The target is a DUF2922 family protein from Lactobacillales, and the sequence shown may be one domain of it. The binder is a minibinder of three helices joined by loops.

Target sequence: MVTILKLHFKDSLGKDRYIKIAKPKKGLDKETVQKAMQLMVSAHLMQSEGADMLAIPLGAKYVTTTEESVYSDKD

Starting binder sequence: GSKIMELLFEVSKALKDIQEIETKKELLDFAEENFSGESKLDGFKDIVSLYYDNEGKTFKELEKEYPDEIEKYA

Computed backbone of the complex, before any changes:
């Protein structure tokens, strides 16, 4: 079972942009995540062709993936 | 000083606070993966290194101890 945290932004051109946190702490609250996202926006950390790729924080969610094996030739 | 380096210091702290990472290499790898080619990448990596190598120090303390490193990106 693998859990990531996906940070969702709008860029300055109105497109959706995502940053994936591979090893997130569990149980992060809204305030903690919003503060991190707003700091990333304020620092203008990611720009492409004169546009900010992280302009408006929209949300964050934990995404959990599970795998159930049906078949494997490897023990 | 450097307002951009102060912001990047705060970003470093916030990114560490949301992740289960133990080493500066892990945060430096995150920065390279997500901000490759960005003009602020080198300054961000330098402030991450200063943050991890000087545990518990404030940005103002780092400015006093490493003025050349911080003014490079002012």
């Amino acid at each position: 079972m693998v859990t990531i945290l996906k940070l969702h932004f709008k860029d300055s051109l109105g497109k959706d942009r995502y940053i994936k946190i591979a090893k997130p702490k569990k149980g992060l609250d809204k305030e903690t995540v919003q503060k991190a996202m707003q700091l990333m926006v304020s620092a203008h950390l990611m720009q492409s062709e004169g546009a900010d790729m992280l302009a408006i924080p929209l949300g964050a969610k934990y995404v959990t993936t599970t795998e159930e094996s049906v078949y494997s030739d490897k023990d | 000083g450097s307002k951009i380096m102060e912001l990047l210091f705060e970003v470093s702290k916030a990114l560490k606070d949301i992740q289960e990472i133990e080493t500066k290499k892990e945060l430096l790898d995150f920065a390279e993966e997500n901000f490759s080619g960005e003009s602020k990448l080198d300054g961000f990596k330098d402030i991450v290194s200063l943050y991890y190598d000087n545990e518990g120090k404030t940005f103002k303390e780092l400015e006093k101890e490493y003025p050349d490193e911080i003014e490079k990106y002012a």

The site on the target combines a greasy surface with a positively charged edge. Ile19 and Ile21 come from strands, Ala36, Leu39 and Met40 from a helix, and Leu45 and Met46 from a loop. Lys23 and Lys25 form the charged edge, in a loop beside Leu28. The binder's helix 1 lies along the target helix, its first loop reaches the lysines, and helix 2 covers the strands and the Leu45 loop. All structures and binding effects described here are computed predictions; none has been measured. Each candidate is compared with the baseline, the best design so far, and replaces it only when predicted to be better.

What happens with the mutation phenylalanine 30 to isoleucine? Phe30, in the binder's helix 2, lies against the target's Ile19 and Ile21. Predicted affinity is lower, so the baseline stays. Ile30 loses both isoleucines and only grazes Ala22, while the binder's Gln19 gains a side-chain hydrogen bond to the backbone of Ala22. Probably the smaller, non-aromatic side chain covers less of this greasy patch.

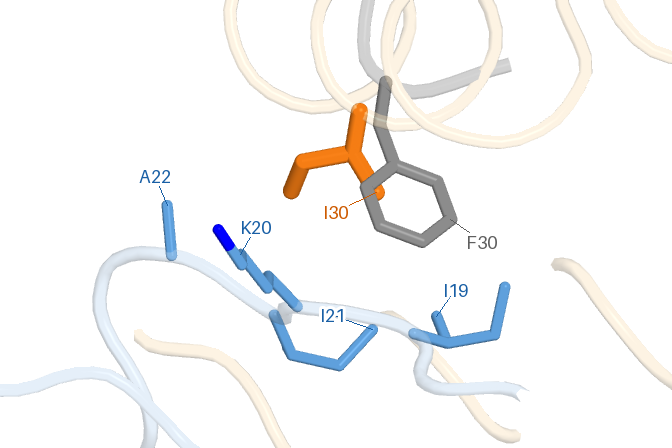
Phenylalanine 30 to isoleucine, old side chain gray and new one orange, with the target's Ile19, Lys20, Ile21 and Ala22 in blue. In every panel, a dashed line is a polar contact in that particular model; the discussion ignores those that don't recur across predictions.

Next, can the end of helix 1 take lysine 16 to methionine, isoleucine 18 to glycine and glutamate 20 to aspartate together? In the baseline, Lys16 is at the fringe of contact with the target's Lys25. Ile18 sits against Ile21, Leu28 and Ala36 and pairs backbone to backbone with Lys25. Glu20, in the loop, pairs the same way with Lys23 and touches Lys23 and Lys25. The combination is predicted to be strongly deleterious, and the baseline is kept. The model finds no trustworthy placement, so there are no new contacts to read. Glycine has no side chain to fill the greasy pocket, a likely contributor, but the three mutations cannot be separated.

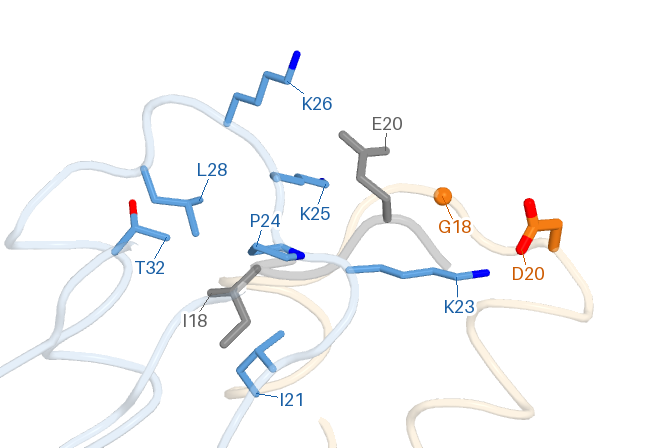
Isoleucine 18 to glycine and glutamate 20 to aspartate, laid onto the earlier design's pose, near the target's Ile21, Lys23, Lys25 and Leu28.

Does the charge at position 17 matter? The candidate has aspartate 17 to valine, in helix 1, where the backbone of Asp17 hydrogen-bonds to the target's Lys25. The mutation is predicted to be neutral, and the baseline does not change. Val17 keeps that hydrogen bond. This fits a contact made by the backbone, which does not depend directly on the side chain.

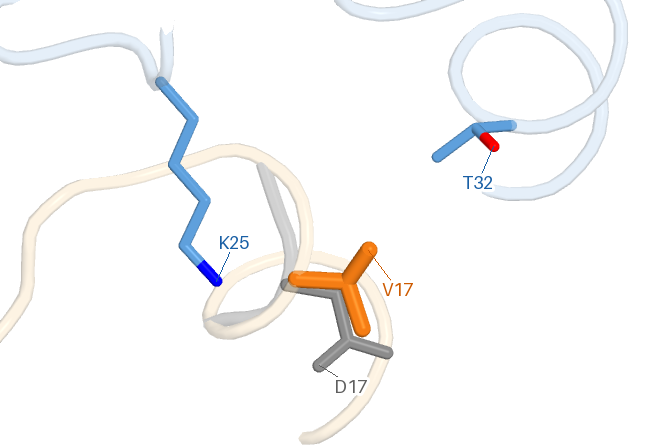
Aspartate 17 to valine, with the target's Lys25 and Thr32.

What if the loop swaps its chemistry, with glutamine 19 to glutamate and glutamate 20 to glutamine? Gln19 touches the target's Ile21, while Glu20 has its backbone pairing with Lys23 and lies against Lys23 and Lys25. The modelled interaction gets weaker, and the baseline remains in place. Glu19 now reaches Lys23 as well as Ile21, and Gln20 adds Pro24 and a side-chain hydrogen bond to its backbone. Elsewhere, the binder's Glu26 loses its salt bridge with Lys23 and Phe30 loses Ile19. Those losses may outweigh the local gains, though neither mutation can be blamed alone.

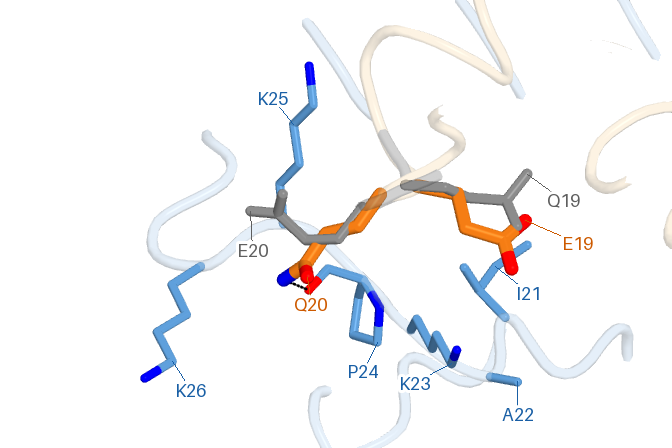
Glutamine 19 to glutamate and glutamate 20 to glutamine, near the target's Ile21, Lys23, Pro24 and Lys25.

How does the pair aspartate 17 to glutamate and glutamate 26 to leucine fare? Asp17 has its backbone hydrogen bond to the target's Lys25, and Glu26, in helix 2, forms a salt bridge with Lys23. Predicted binding is much weaker, and the baseline is retained. Glu17 keeps the backbone bond. Leu26 still touches Lys23, but an uncharged side chain cannot form a salt bridge, which may be part of the cost. The binder's Ile18 also loses Ile21, and the share of each mutation is unknown.

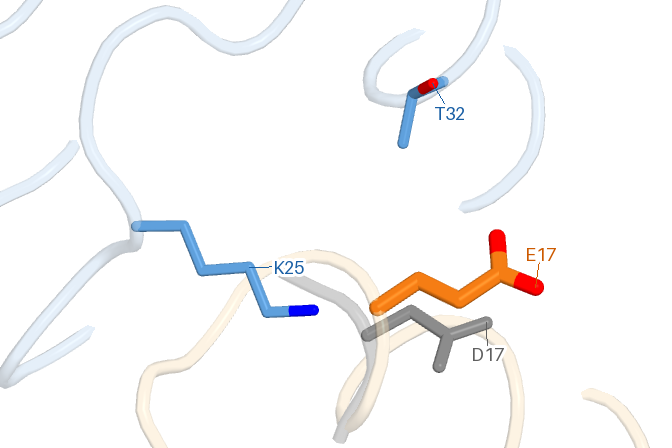
Aspartate 17 to glutamate, with the target's Lys25 and Thr32.

Can three positions change at once: leucine 7 to tyrosine, glutamine 19 to glutamate and glutamate 26 to aspartate? Leu7, in helix 1, touches the target's Ala43; Gln19 touches Ile21; Glu26 holds the salt bridge with Lys23. The combination is predicted to destabilize the complex, and the baseline is not replaced. Tyr7 spreads onto Ser42 and Ala43, and Glu19 gains Lys23 along with a side-chain hydrogen bond to its backbone. Asp26, however, has no lasting contact. Aspartate has the same charge as glutamate but is shorter, so it may fall short of Lys23; the other two mutations could also contribute.

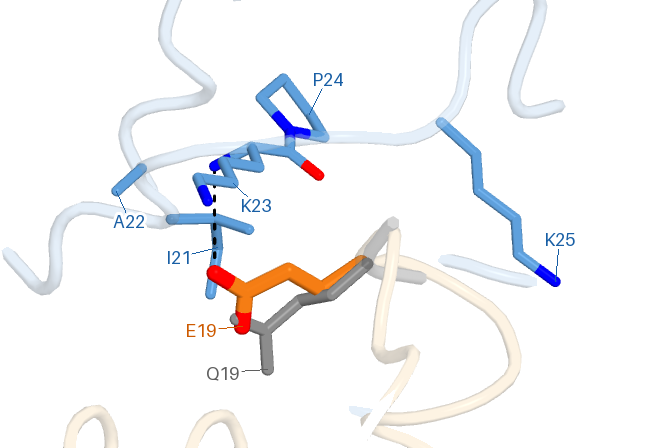
Glutamine 19 to glutamate, near the target's Ile21, Ala22, Lys23, Pro24 and Lys25.

What does a charge do in the middle of helix 2, with phenylalanine 35 to glutamate? Phe35 rests on the target's Leu45 and Met46. Predicted affinity is lower, and the baseline carries on. Glu35 keeps no stable contact with the target, although the binder's Phe44 picks up Leu45. A charged side chain is a poor match for two greasy neighbours, which probably explains the loss.

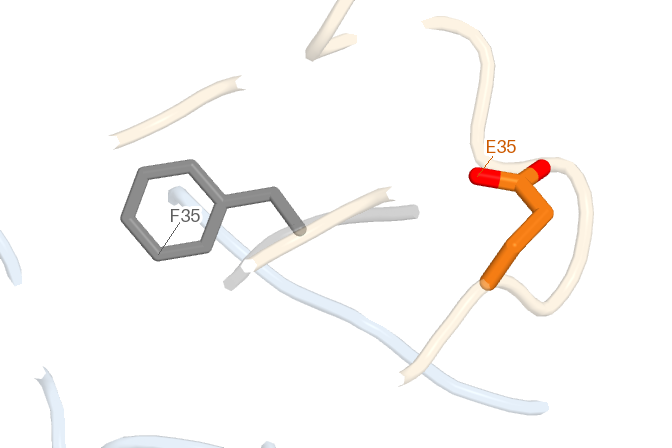
Phenylalanine 35 to glutamate, with the old binder laid onto the new pose and no target residue close enough to be drawn.

And if position 19 becomes greasy, with glutamine 19 to methionine? Gln19 touches the target's Ile21 from the first loop. This candidate is predicted to be beneficial and becomes the new baseline. Met19 grazes Ile21, Lys23, Pro24 and Lys25 without settling firmly on any of them. The binder's Phe30 gains Met40, but Glu26 loses its salt bridge with Lys23. Methionine's long nonpolar chain may suit this mixed edge, yet the contacts explain the gain only in part.

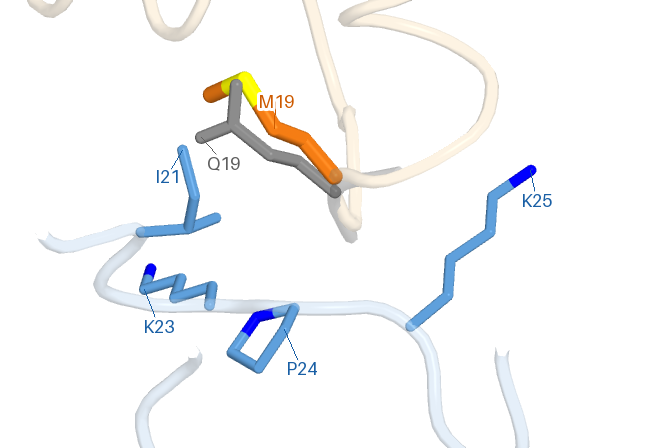
Glutamine 19 to methionine, near the target's Ile21, Lys23, Pro24 and Lys25.

With Met19 in place, can its neighbour be shortened, glutamate 20 to aspartate? Glu20 pairs backbone to backbone with the target's Lys23 and lies against Lys23 and Lys25. Predicted binding is about the same, so the baseline holds. Asp20 keeps the backbone pairing and the contact with Lys25. The preserved negative charge next to the lysines is a plausible reason.

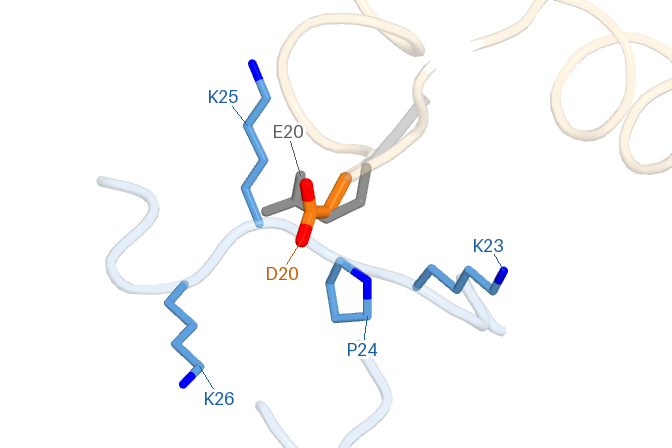
Glutamate 20 to aspartate, near the target's Lys23, Pro24, Lys25 and Lys26.

What becomes of isoleucine 18 to glutamate combined with phenylalanine 35 to tyrosine? Ile18 lies among the target's Ile21, Leu28, Thr32 and Ala36 and pairs with the backbone of Lys25, while Phe35 touches Leu45. The modelled interaction gets much weaker, leaving the baseline as it was. No reliable placement emerges, so new contacts cannot be described. Putting a charge into the greasy pocket around Ile18 is the likelier problem, but the pair is not tested apart.

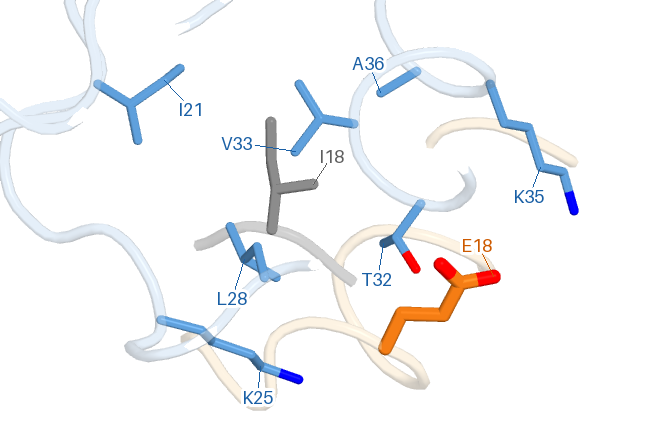
Isoleucine 18 to glutamate, laid onto the earlier design's pose, near the target's Ile21, Leu28, Thr32 and Ala36.

Can mutations away from the target matter? This candidate has isoleucine 47 to methionine and tyrosine 52 to phenylalanine, both in helix 3, where neither old residue has a lasting target contact. Together they are predicted to stabilize the complex, and they join the baseline. The new residues do not touch the target either. Elsewhere, the binder's Leu8 gains Leu45, Val11 gains Met40 and Glu26 regains its salt bridge with Lys23, while Phe30 loses Met40. The effect may travel through the binder's own packing, but the contacts do not show how.

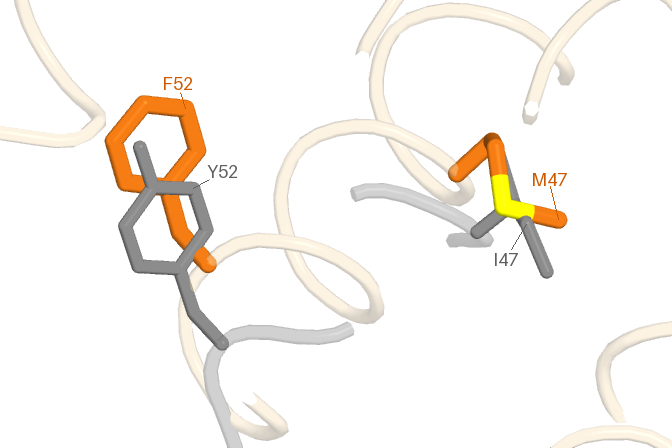
Isoleucine 47 to methionine and tyrosine 52 to phenylalanine, with no target residue close enough to be drawn.

What follows from methionine 19 to serine with phenylalanine 35 to lysine? Met19 skims the target's Ile21, Lys23, Pro24 and Lys25, and Phe35 covers Ile19, Leu45 and Met46. Predicted affinity is much lower, and the baseline stands. Ser19 remains at the margin of the same loop, now including Ala22, but Lys35 has no stable contact. Exchanging an aromatic ring for a charge on a greasy surface probably hurts; how much Ser19 adds is unclear.

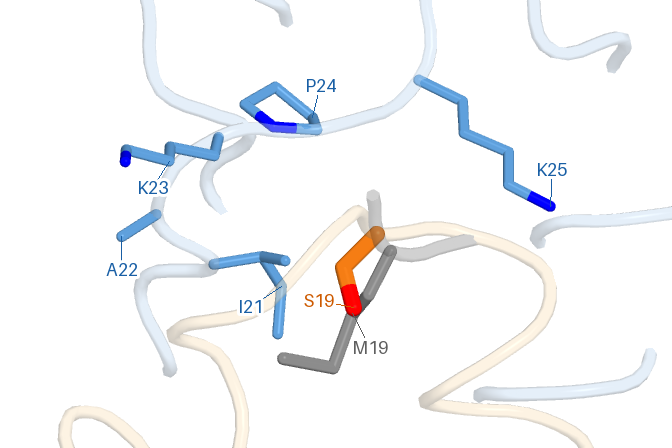
Methionine 19 to serine, near the target's Ile21, Ala22, Lys23, Pro24 and Lys25.

Is the charge needed in the loop after helix 2, or will glutamate 38 to glutamine do? Glu38 touches the target's Met46, and its side chain hydrogen-bonds to the backbone of Gln47. On its own, this mutation is predicted to be deleterious, so the baseline persists. Gln38 has no steady contact here, and the binder's Phe35 loses Ile19 and Met46. Glutamine is also polar and similar in size, so its chemistry alone does not explain the loss.

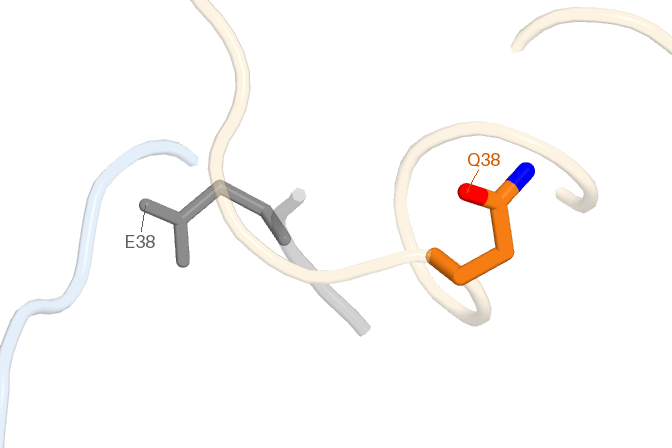
Glutamate 38 to glutamine, with the old binder laid onto the new pose and no target residue close enough to be drawn.

Could the loop and helix 2 accept methionine 19 to serine, glutamate 20 to lysine and phenylalanine 35 to isoleucine? Met19 skirts Ile21 and the target's lysine loop, Glu20 pairs with the backbone of Lys23 and touches Lys23 and Lys25, and Phe35 covers Ile19, Leu45 and Met46. The combination is predicted to destabilize the complex severely, and the baseline survives. Lys20 keeps the pairing and adds Pro24, but Ile35 retains only Leu45. Like charges at Lys20 and the target's lysines may repel, although the three effects are entangled.

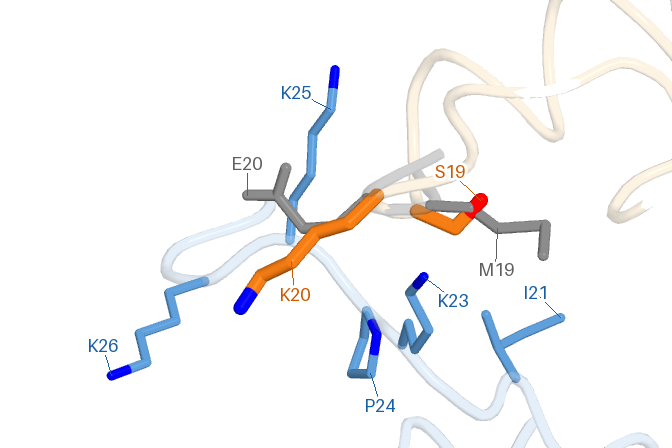
Methionine 19 to serine and glutamate 20 to lysine, near the target's Ile21, Lys23, Pro24 and Lys25.

What if glutamate 20 to aspartate, glutamate 38 to glutamine and leucine 41 to alanine arrive together? Glu20 pairs with Lys23 and touches Lys23 and Lys25; Glu38 touches Met46 and bonds to the backbone of Gln47; Leu41, in helix 3, has no lasting target contact. The set is predicted to be neutral, and the baseline is unchanged. Asp20 keeps its pairing and Lys25, and Gln38 this time keeps both of its contacts. That retention may be why little is lost.

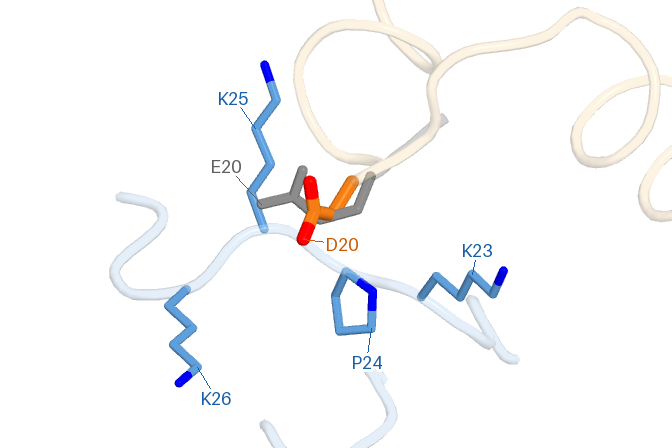
Glutamate 20 to aspartate, near the target's Lys23, Pro24, Lys25 and Lys26.

Does glutamine 38 behave differently in other company, with leucine 28 to lysine, glutamate 38 to glutamine and aspartate 42 to proline? Leu28 in helix 2 and Asp42 in helix 3 have no lasting target contact, while Glu38 touches Met46 and bonds to the backbone of Gln47. Predicted binding is stronger, and all three mutations enter the baseline. Gln38 keeps its hydrogen bond and now touches Gln47 as well as Met46; Lys28 and Pro42 stay off the target. The binder's Asn34 gains Ile19, and Leu8 loses Leu45. Which mutation brings the benefit is not resolved, and the contacts only hint at a cause.

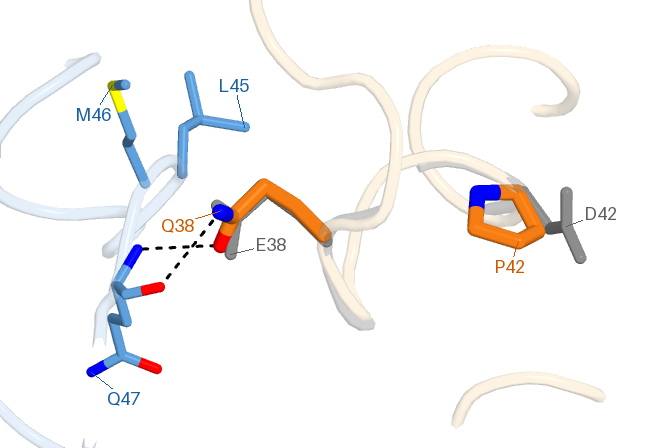
Glutamate 38 to glutamine and aspartate 42 to proline, near the target's Leu45, Met46 and Gln47.

Does the newer baseline still tolerate glutamate 20 to aspartate? Glu20 now touches the target's Lys23, Pro24 and Lys25 and keeps its backbone pairing with Lys23. There is no clear change in predicted affinity, and the baseline goes forward as it is. Asp20 holds the pairing and Lys25 but gives up the side contacts with Lys23 and Pro24. Its retained negative charge may again be enough.

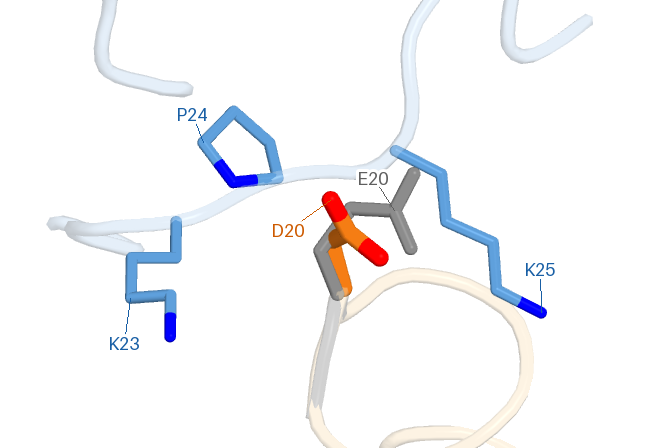
Glutamate 20 to aspartate, near the target's Lys23, Pro24 and Lys25.

Will helix 1 accept leucine 7 to threonine, glutamate 10 to tryptophan and isoleucine 18 to phenylalanine? Leu7 touches the target's Ser42 and Ala43, Glu10 touches Leu39, and Ile18 fills the space among Ile21, Leu28, Thr32 and Ala36. Predicted binding is far weaker, and the baseline is kept. Thr7 and Trp10 hold the same neighbours. Phe18 keeps its backbone pairing with Lys25 and reaches Leu5 and Val33, but loses Ile21. The bulkier ring may fit this pocket poorly, though the other two mutations may share the blame.

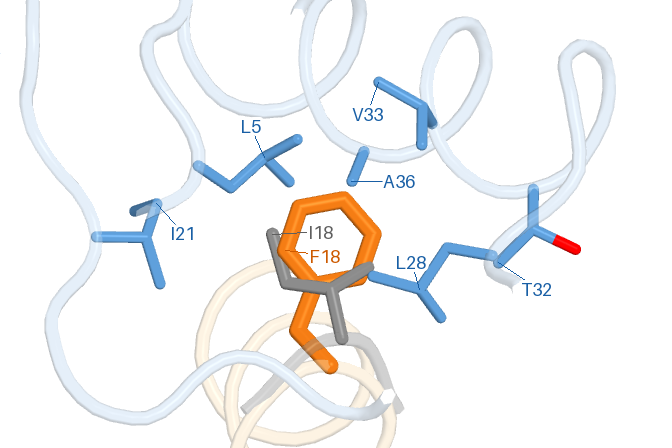
Isoleucine 18 to phenylalanine, near the target's Leu5, Ile21, Leu28, Thr32, Val33 and Ala36.

The best design overall is therefore the baseline with Met19, Lys28, Gln38, Pro42, Met47 and Phe52, and its predicted binding is far stronger than that of the starting design.

Best design sequence: GSKIMELLFEVSKALKDIMEIETKKELKDFAEENFSGQSKLPGFKDMVSLYFDNEGKTFKELEKEYPDEIEKYA

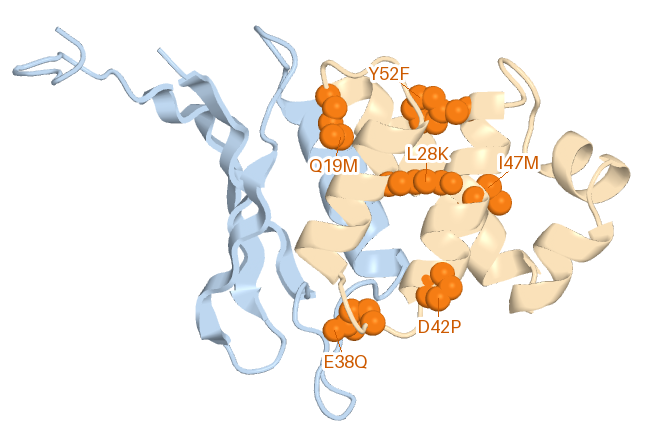
The whole final complex, target pale blue and binder pale orange, with the side chains that differ from the start as orange spheres.

What does this target want from a binder? The predictions favor a greasy core with polar contacts at its edges. Position 18 appears to need isoleucine's mid-sized nonpolar side chain: glycine, glutamate and phenylalanine all appear in much weaker candidates, though always with other mutations. Position 30 favors phenylalanine over isoleucine against Ile19 and Ile21. Position 35 also favors phenylalanine: glutamate alone is worse, and lysine, isoleucine and tyrosine occur only in poor combinations.

At the lysine edge, methionine is the best choice seen at position 19, while glutamate and serine appear only in losing combinations. Position 20 accepts glutamate or aspartate; lysine there is best avoided, with the caution that it was never tried alone. Glutamate 26 can pair with Lys23, and its replacements sit in weaker combinations, yet Met19 helps even when that salt bridge is lost. Position 17 tolerates valine, since its contact comes from the backbone.

Position 38 wants a polar side chain that reaches the backbone of Gln47, but glutamine's value depends on the mutations around it. Finally, residues away from the target deserve attention too: the changes at 47 and 52 help as a pair, and those at 28 and 42 belong to a helpful set, for reasons the contacts leave open.